The target is the sulfur carrier subunit of molybdopterin synthase from Gammaproteobacteria, a small protein that delivers sulfur during molybdenum cofactor synthesis. The binding site spans a largely hydrophobic sheet face, its neighboring loops, a short charged helix and the C-terminal tail.

Target sequence: MAITVKFFASLRERLGCTERQIDFSEPITVAEVWTLVGSGQPISENVLIAVNMEYADAETVVRDGDEVAFFPPVTGGGRL

Starting minibinder sequence, 91 residues: SIELLRRVVELAREIIRRIRRMSSARDMLREAEEATREFGFGAEVLVVKGPHSVHILLVIDLPREGAELVVWITYDFRTGRLDIFVLLRHQ

Predicted structure:
């Protein structure tokens, strides 16, 4: 079955894509998702994770139909 | 431009006005996407719900400028505090 993986802002450029679907038959961790969609490098400290629109970490297990988002932290932005 | 920043702040306030009474992150995402379109922006939208807050990331395309405007909105349901952070990224 499938999960949807989305990349936001600068991460889209680093990974060369904005969204992917990944097919698999058993639950995997966010760390494993990152390996499958990326360069095989571990998740860097400057990457935030959400699963189904809630904050998550690299050890969070994902299942069929889950949405995983990788996005940068808010640091460096201008305040209003 | 100052006018662009004003419109982005107006959009952020409108998004929060629509979603602050919602409980579903999916509904919040749908409303944030709709409001963004109504303001005339092409954007990718992320909603992340915490226990007492909601975080909304808008990645707004500025094709004429060859840039993106990255907008991070935080709203605290306990206090009503709204924080807006904005970053201009050139392609």
């Amino acid at each position: 079955m499938a999960i949807t993986v989305k990349f936001f802002a600068s991460l889209r450029e680093r990974l060369g894509c904005t969204e992917r679907q990944i097919d698999f038959s058993e639950p995997i961790t966010v760390a494993e998702v990152w390996t499958l969609v990326g360069s095989g490098q571990p998740i860097s400290e400057n990457v935030l994770i959400a699963v189904n629109m809630e904050y998550a970490d690299a050890e969070t297990v994902v299942r069929d139909g889950d949405e995983v988002a990788f996005f940068p932290p808010v640091t460096g932005g201008g305040r209003l | 431009s100052i006018e662009l920043l004003r419109r982005v702040v107006e959009l952020a306030r409108e998004i929060i006005r629509r979603i602050r009474r919602m409980s579903s992150a999916r509904d919040m995402l749908r409303e944030a996407e709709e409001a963004t379109r109504e303001f005339g922006f092409g954007a990718e939208v992320l909603v992340v719900k915490g226990p007492h807050s909601v975080h909304i990331l808008l990645v707004i395309d500025l094709p004429r400028e060859g840039a993106e405007l990255v907008v991070w909105i935080t709203y605290d349901f306990r206090t009503g505090r709204l924080d807006i952070f904005v970053l201009l990224r050139h392609q």

All structures and binding outcomes here are computed predictions, with none measured experimentally.

The starting binder lays its sheet against the target's Phe8, Tyr55 and Phe71. Its second helix covers target Met53, and its fourth strand pairs with the target's tail. Each variant makes one or more swaps in the running best binder and is compared with it.

What does Glu44→Gln do in the binder's first strand, where the glutamate rests on target Phe8 and forms a salt bridge with target Arg12?

The swap is predicted to stabilize the complex greatly, and this variant becomes the running best. Gln44 gives up the salt bridge, stays on Phe8 and hydrogen bonds to the backbone of target Phe7. Binder Trp72 also gains a hydrogen bond to the backbone of target Pro72. An amide can donate hydrogen bonds where a carboxylate cannot, which probably suits this exposed stretch of backbone.

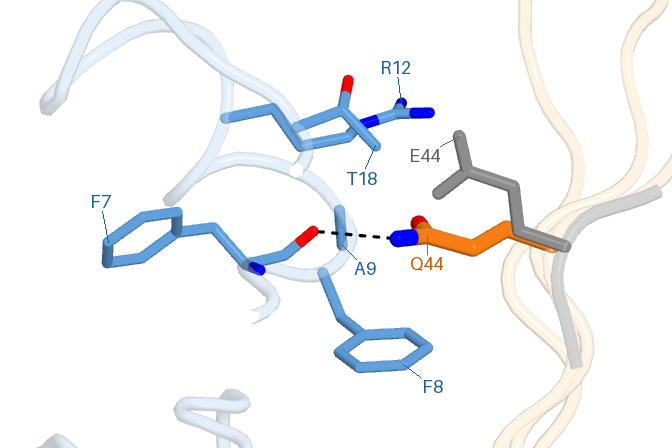
Glu44→Gln, with the old side chain gray, the new one orange, and target Phe7, Phe8 and Arg12 among the residues in blue. Here and below, any dashes link polar atoms that lie close in one sampled model; the description keeps to bonds found in a majority of the models.

Binder Gly50, further along that strand, has no lasting contact with the target. How does Gly50→Arg fare?

The predicted effect is positive, and the swap is carried forward. Arg50 lies against target Tyr55, although binder Trp72 loses its contacts with target Pro72. The long side chain likely covers aromatic surface that glycine cannot reach.

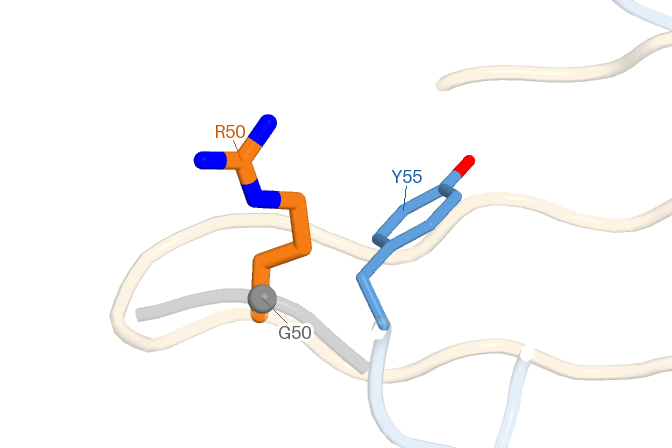
Gly50→Arg beside target Tyr55.

What follows from Gln44→Val, given that the binder's glutamate touches target Phe8 and bonds to the backbone of target Phe7?

This variant is computed to be strongly unfavorable and is set aside. Valine still meets Phe8, but its side chain cannot hydrogen bond, a likely cause of the drop. Elsewhere, binder Gln91 loses its hydrogen bond to target Glu13.

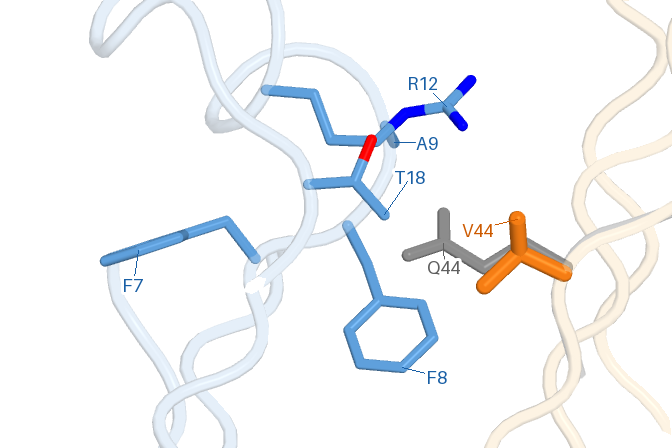
Gln44→Val near target Phe7, Phe8 and Arg12.

In the binder's sheet, Val48 contacts target Ala50, Glu54, Tyr55 and Phe71, while Val59 meets target Ala9 and Trp72 meets target Val74. What happens when Val48→Asn, Val59→Glu and Trp72→Phe come together?

The combination is predicted to destabilize the complex severely and is not kept. The binder cannot be placed reliably on the target, so its new contacts are unknown. Polar and charged groups may be costly to bury where the valines sat, but no single swap can be blamed.

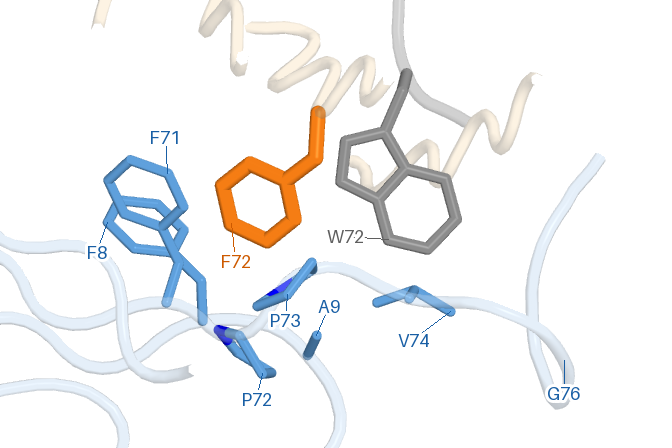
Trp72→Phe, with target Phe71, Pro72 and Val74.

How does the complex respond to Gln44→Leu, which puts a similarly sized side chain where glutamine meets the target's Phe8 ring and Phe7 backbone?

The predicted effect is strongly negative, so glutamine stays. Leucine touches target Phe8 and Thr18, and binder Leu5 reaches target Leu80. The bond to Phe7 disappears, as does the one between binder Gln91 and target Glu13. Added nonpolar contact apparently cannot replace them.

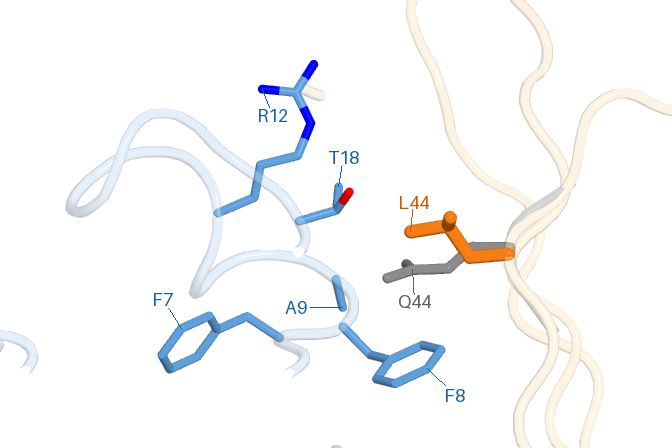
Gln44→Leu among target Phe7, Phe8 and Thr18.

Arg89, in the binder's fourth strand, lies against target Ser10 and forms a salt bridge with target Glu13, but also sits near the positive target Arg12. What is the net result of Arg89→Leu?

The swap is computed to be unfavorable and is dropped. Leucine makes no persistent contact with the target. Binder Val48 also parts from target Phe71, and binder Gln91 from Glu13. The arginine's contacts seem to be worth more than relief from like-charge repulsion.

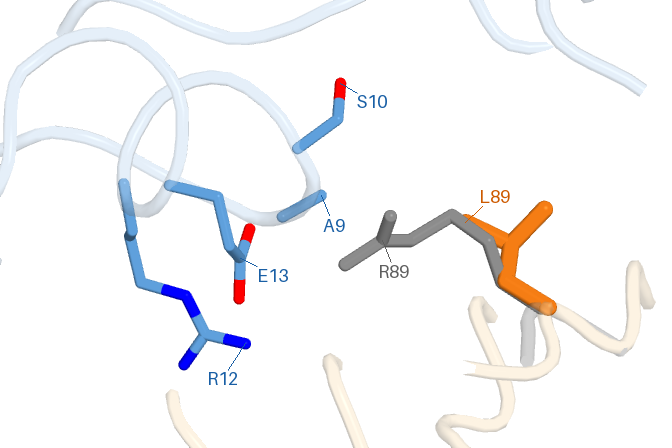
Arg89→Leu facing target Ser10, Arg12 and Glu13.

The binder's last residue, Gln91, hydrogen bonds to target Glu13. What comes of Gln91→His?

The predicted effect is about neutral, and the running best keeps glutamine. Histidine also bonds to Glu13, so it probably fills the same role. Binder Val48 loses contact with target Phe71 at no evident cost.

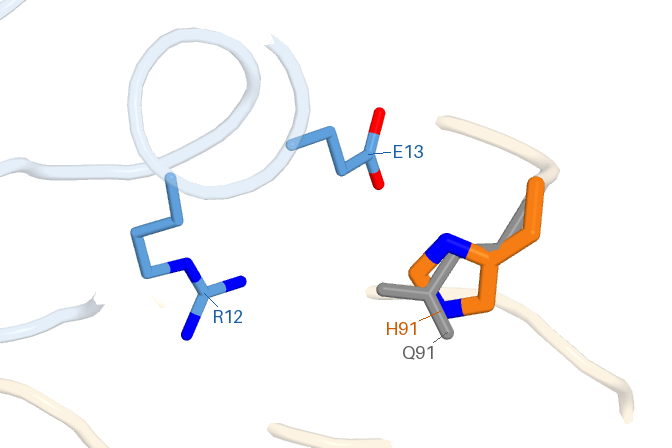
Gln91→His next to target Arg12 and Glu13.

With Arg50 now in the binder, what does Gln44→Glu do at the position that touches target Phe8 and bonds to the backbone of target Phe7?

Restoring the starting residue is predicted to destabilize the complex greatly, and the variant is discarded. Glutamate keeps only the Phe8 contact, without regaining its salt bridge, and binder Gln91 lets go of target Glu13. The two side chains have nearly the same shape, which points to the lost donor or the added charge as the cause.

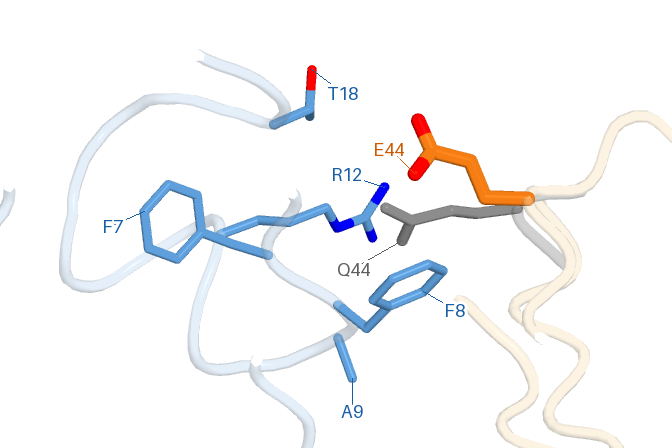
Gln44→Glu alongside target Phe7, Phe8 and Arg12.

Binder Arg50 rests on the ring of target Tyr55. How does Arg50→Trp compare?

The predicted effect is negative, and arginine remains. Tryptophan also lies on Tyr55, but binder Leu57 loses target Phe71 and binder Gln91 loses its bond to target Glu13. The rigid, bulky ring may disturb how the sheet sits.

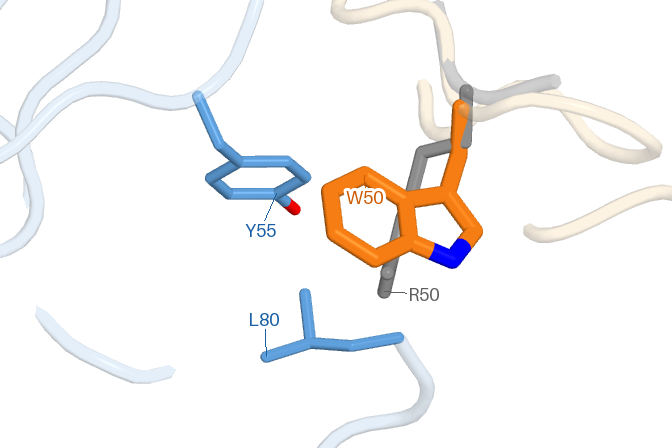
Arg50→Trp with target Tyr55 and Leu80.

What about Arg50→Glu, which reverses the charge of the binder residue lying on target Tyr55?

It is computed to be unfavorable and is not adopted. Glutamate still touches Tyr55, but binder His55 no longer hydrogen bonds to that tyrosine. A negative group is plausibly a poorer partner for an aromatic face than a positive one.

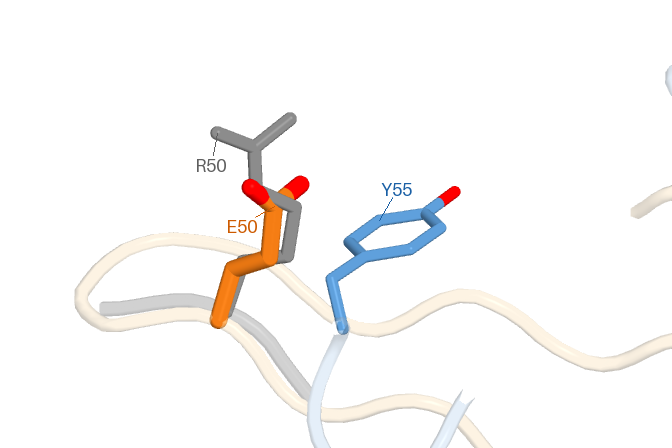
Arg50→Glu against target Tyr55.

And how does Arg50→Lys fare at the same contact with target Tyr55?

Predicted stability is essentially unchanged, so the running best retains arginine. Lysine keeps the Tyr55 contact, while the bond from binder Gln91 to target Glu13 lapses. Either long, flexible, positive side chain appears to serve.

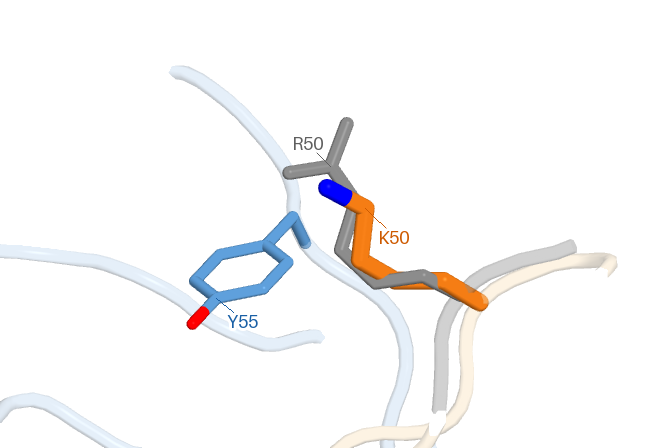
Arg50→Lys next to target Tyr55.

Gln44→His places a polar ring where the binder's amide bonds to the backbone of target Phe7 and touches target Phe8. What is the result?

The swap is computed to be highly unfavorable and is left behind. Histidine contacts target Phe8 and Thr18 and hydrogen bonds to target Arg12, but misses the Phe7 backbone. Polarity alone seems insufficient: the donor probably needs glutamine's reach and geometry.

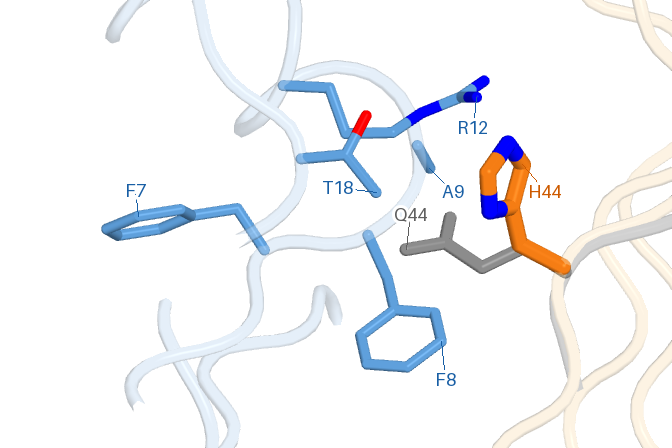
Gln44→His amid target Phe7, Phe8, Arg12 and Thr18.

Val86, in the binder's fourth strand, touches the target's tail in the starting design but has no consistent contact in the running best. What does Val86→Tyr bring?

It is predicted to stabilize the complex and joins the running best. Tyr86 lies against target Gly78 and Leu80, and its backbone hydrogen bonds to that of Gly78. Binder Leu5 and Leu87 gain contacts with target Leu80 and Gly77 respectively, while binder Gln91 loses its bond to target Glu13. The broad ring likely gives the flexible tail a surface to settle on, supporting the backbone pairing.

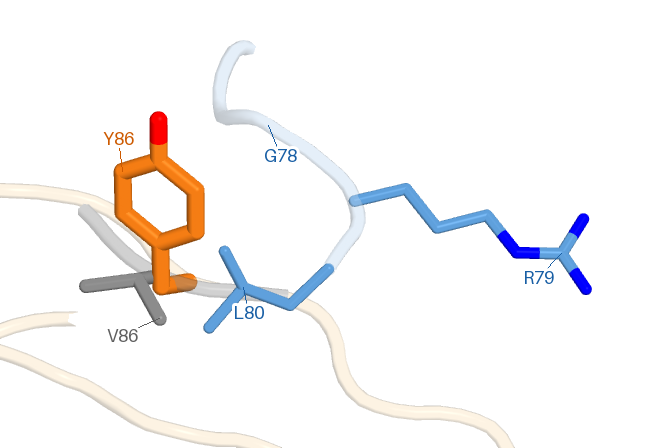
Val86→Tyr along target Gly78, Arg79 and Leu80.

His55, in the binder's second strand, both touches and hydrogen bonds to target Tyr55. What happens with His55→Asp?

The computed effect is roughly neutral, and histidine is retained. Aspartate preserves both interactions, suggesting that a hydrogen-bonding partner serves here with or without a ring.

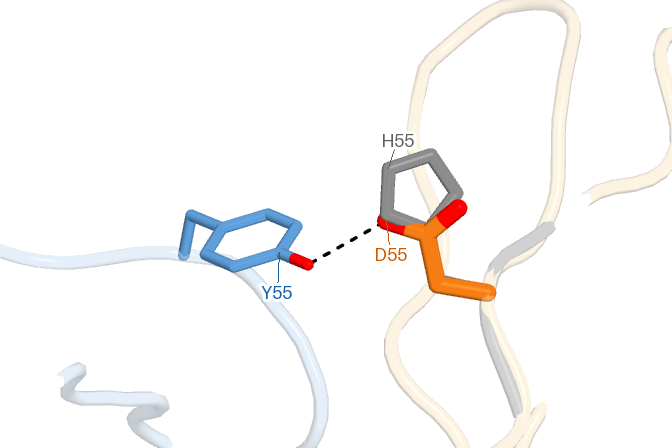
Binder His55→Asp beside target Tyr55.

Leu29 in the binder's second helix covers target Met53. In its third strand, Val70 grazes target Ala9, and Trp72 contacts target Phe71 and Val74. How do Leu29→Trp, Val70→Asn and Trp72→Met fare together?

The predicted effect is positive, and all three are carried forward. Trp29 stays on Met53, Asn70 brushes Ala9 and Val74, and Met72 keeps only Val74. Binder Gln44 now lies against target Arg12 and adds hydrogen bonds to it and to the Ala9 backbone. Binder Arg26 slips off Met53, and binder Leu87 off target Gly77. The set may seat Gln44 more snugly, though the individual contributions cannot be separated.

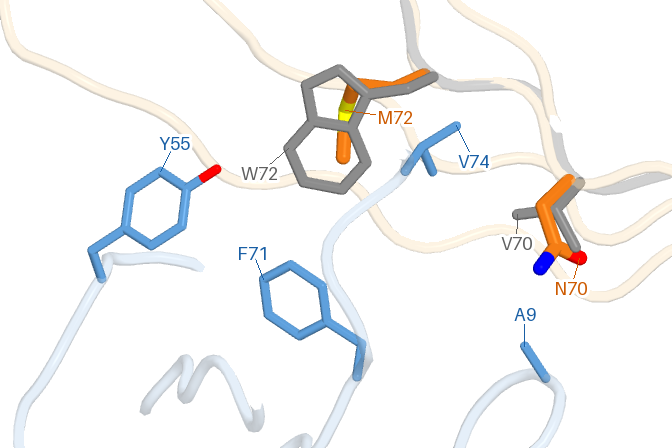
Trp72→Met and Val70→Asn near target Ala9, Phe71 and Val74.

Binder Gln44 now engages target Phe7, Phe8, Ala9 and Arg12, binder Arg50 rests on target Tyr55, and binder Asn70 skims target Ala9 and Val74. What do Gln44→Phe, Arg50→Lys and Asn70→Glu do in combination?

They are predicted to destabilize the complex greatly, and none is kept. Phe44 touches target Phe8, Arg12 and Thr18 without any of glutamine's hydrogen bonds. Lys50 stays on Tyr55, and Glu70 presses against Ala9. The earlier single swaps make position 44 the likeliest cause, since Lys50 alone is about neutral, but Glu70 may contribute.

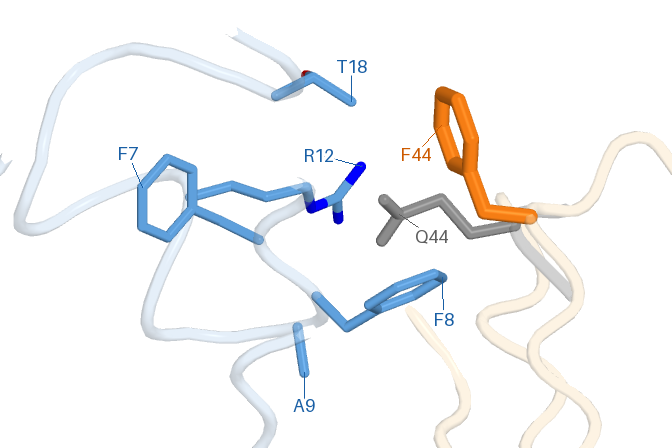
Gln44→Phe among target Phe7, Phe8, Ala9, Arg12 and Thr18.

Leu5 in the binder's first helix touches target Leu80, Leu46 in its first strand sits among target Phe8, Ala69 and Phe71, and its Asn70 lightly meets target Ala9 and Val74. What is the effect of Leu5→Met, Leu46→Ile and Asn70→Phe?

The variant is computed to be strongly unfavorable, leaving the running best unchanged. Met5 keeps Leu80, Ile46 holds both phenylalanines but loses Ala69, and Phe70 contacts target Ala9 and Pro72. Binder Arg26 returns to target Met53 but nears the like-charged target Lys6, and binder Leu87 regains target Gly77. Meanwhile, binder Gln44 loses its bond to the Ala9 backbone, and binder Val48 and Leu57 lose target Ala50 and Phe8 respectively. Altered branching or added bulk may shift the sheet, though no swap is tested alone.

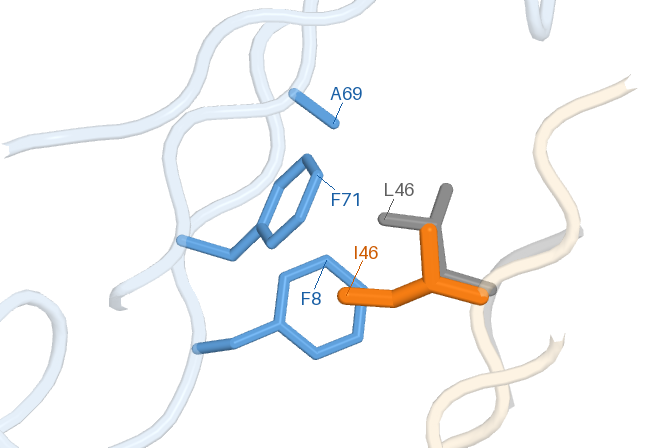
Leu46→Ile facing target Phe8, Ala69 and Phe71.

The best design overall carries Leu29→Trp, Glu44→Gln, Gly50→Arg, Val70→Asn, Trp72→Met and Val86→Tyr. It is computed to be far more favorable than the start, and its interface is modelled with confidence.

Final sequence: SIELLRRVVELAREIIRRIRRMSSARDMWREAEEATREFGFGAQVLVVKRPHSVHILLVIDLPREGAELNVMITYDFRTGRLDIFYLLRHQ

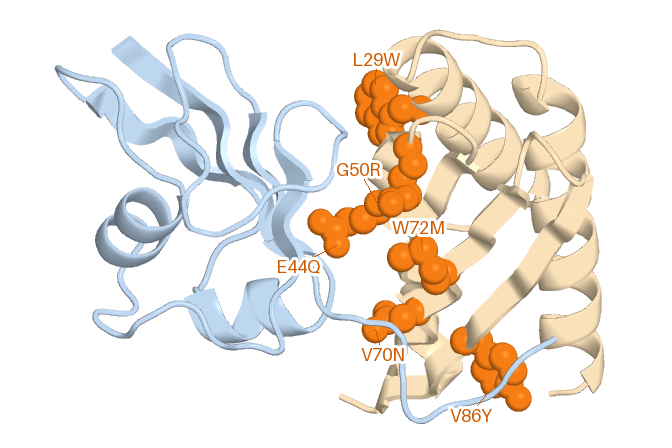
The whole final complex, with the target pale blue, the binder pale orange and the side chains that differ from the start as orange spheres.

Against this target, the predictions most clearly favor glutamine at binder position 44, where it lies on target Phe8 and hydrogen bonds to the adjacent backbone. They also favor a long positive side chain, arginine or lysine, at binder position 50 against target Tyr55, tyrosine at 86 along the target's tail, and arginine over leucine at 89 near target Glu13. Binder position 55 accepts histidine or aspartate, and 91 accepts glutamine or histidine.

Around these, the modelled interface rests on a hydrophobic sheet surface made of binder Leu46, Val48, Leu57 and Val59, and on backbone pairing from binder Lys49, Ile84 and Tyr86 to target Met53, Leu80 and Gly78 respectively. The binder's Trp29, Asn70 and Met72 are supported only as a set.

The predictions argue against acidic, nonpolar or ring-shaped replacements at binder position 44, even when they add contacts, and against glutamate or tryptophan at 50. On the less direct evidence of combined swaps, they also favor keeping binder positions 48 and 59 nonpolar and leaving the fit around Leu46 undisturbed.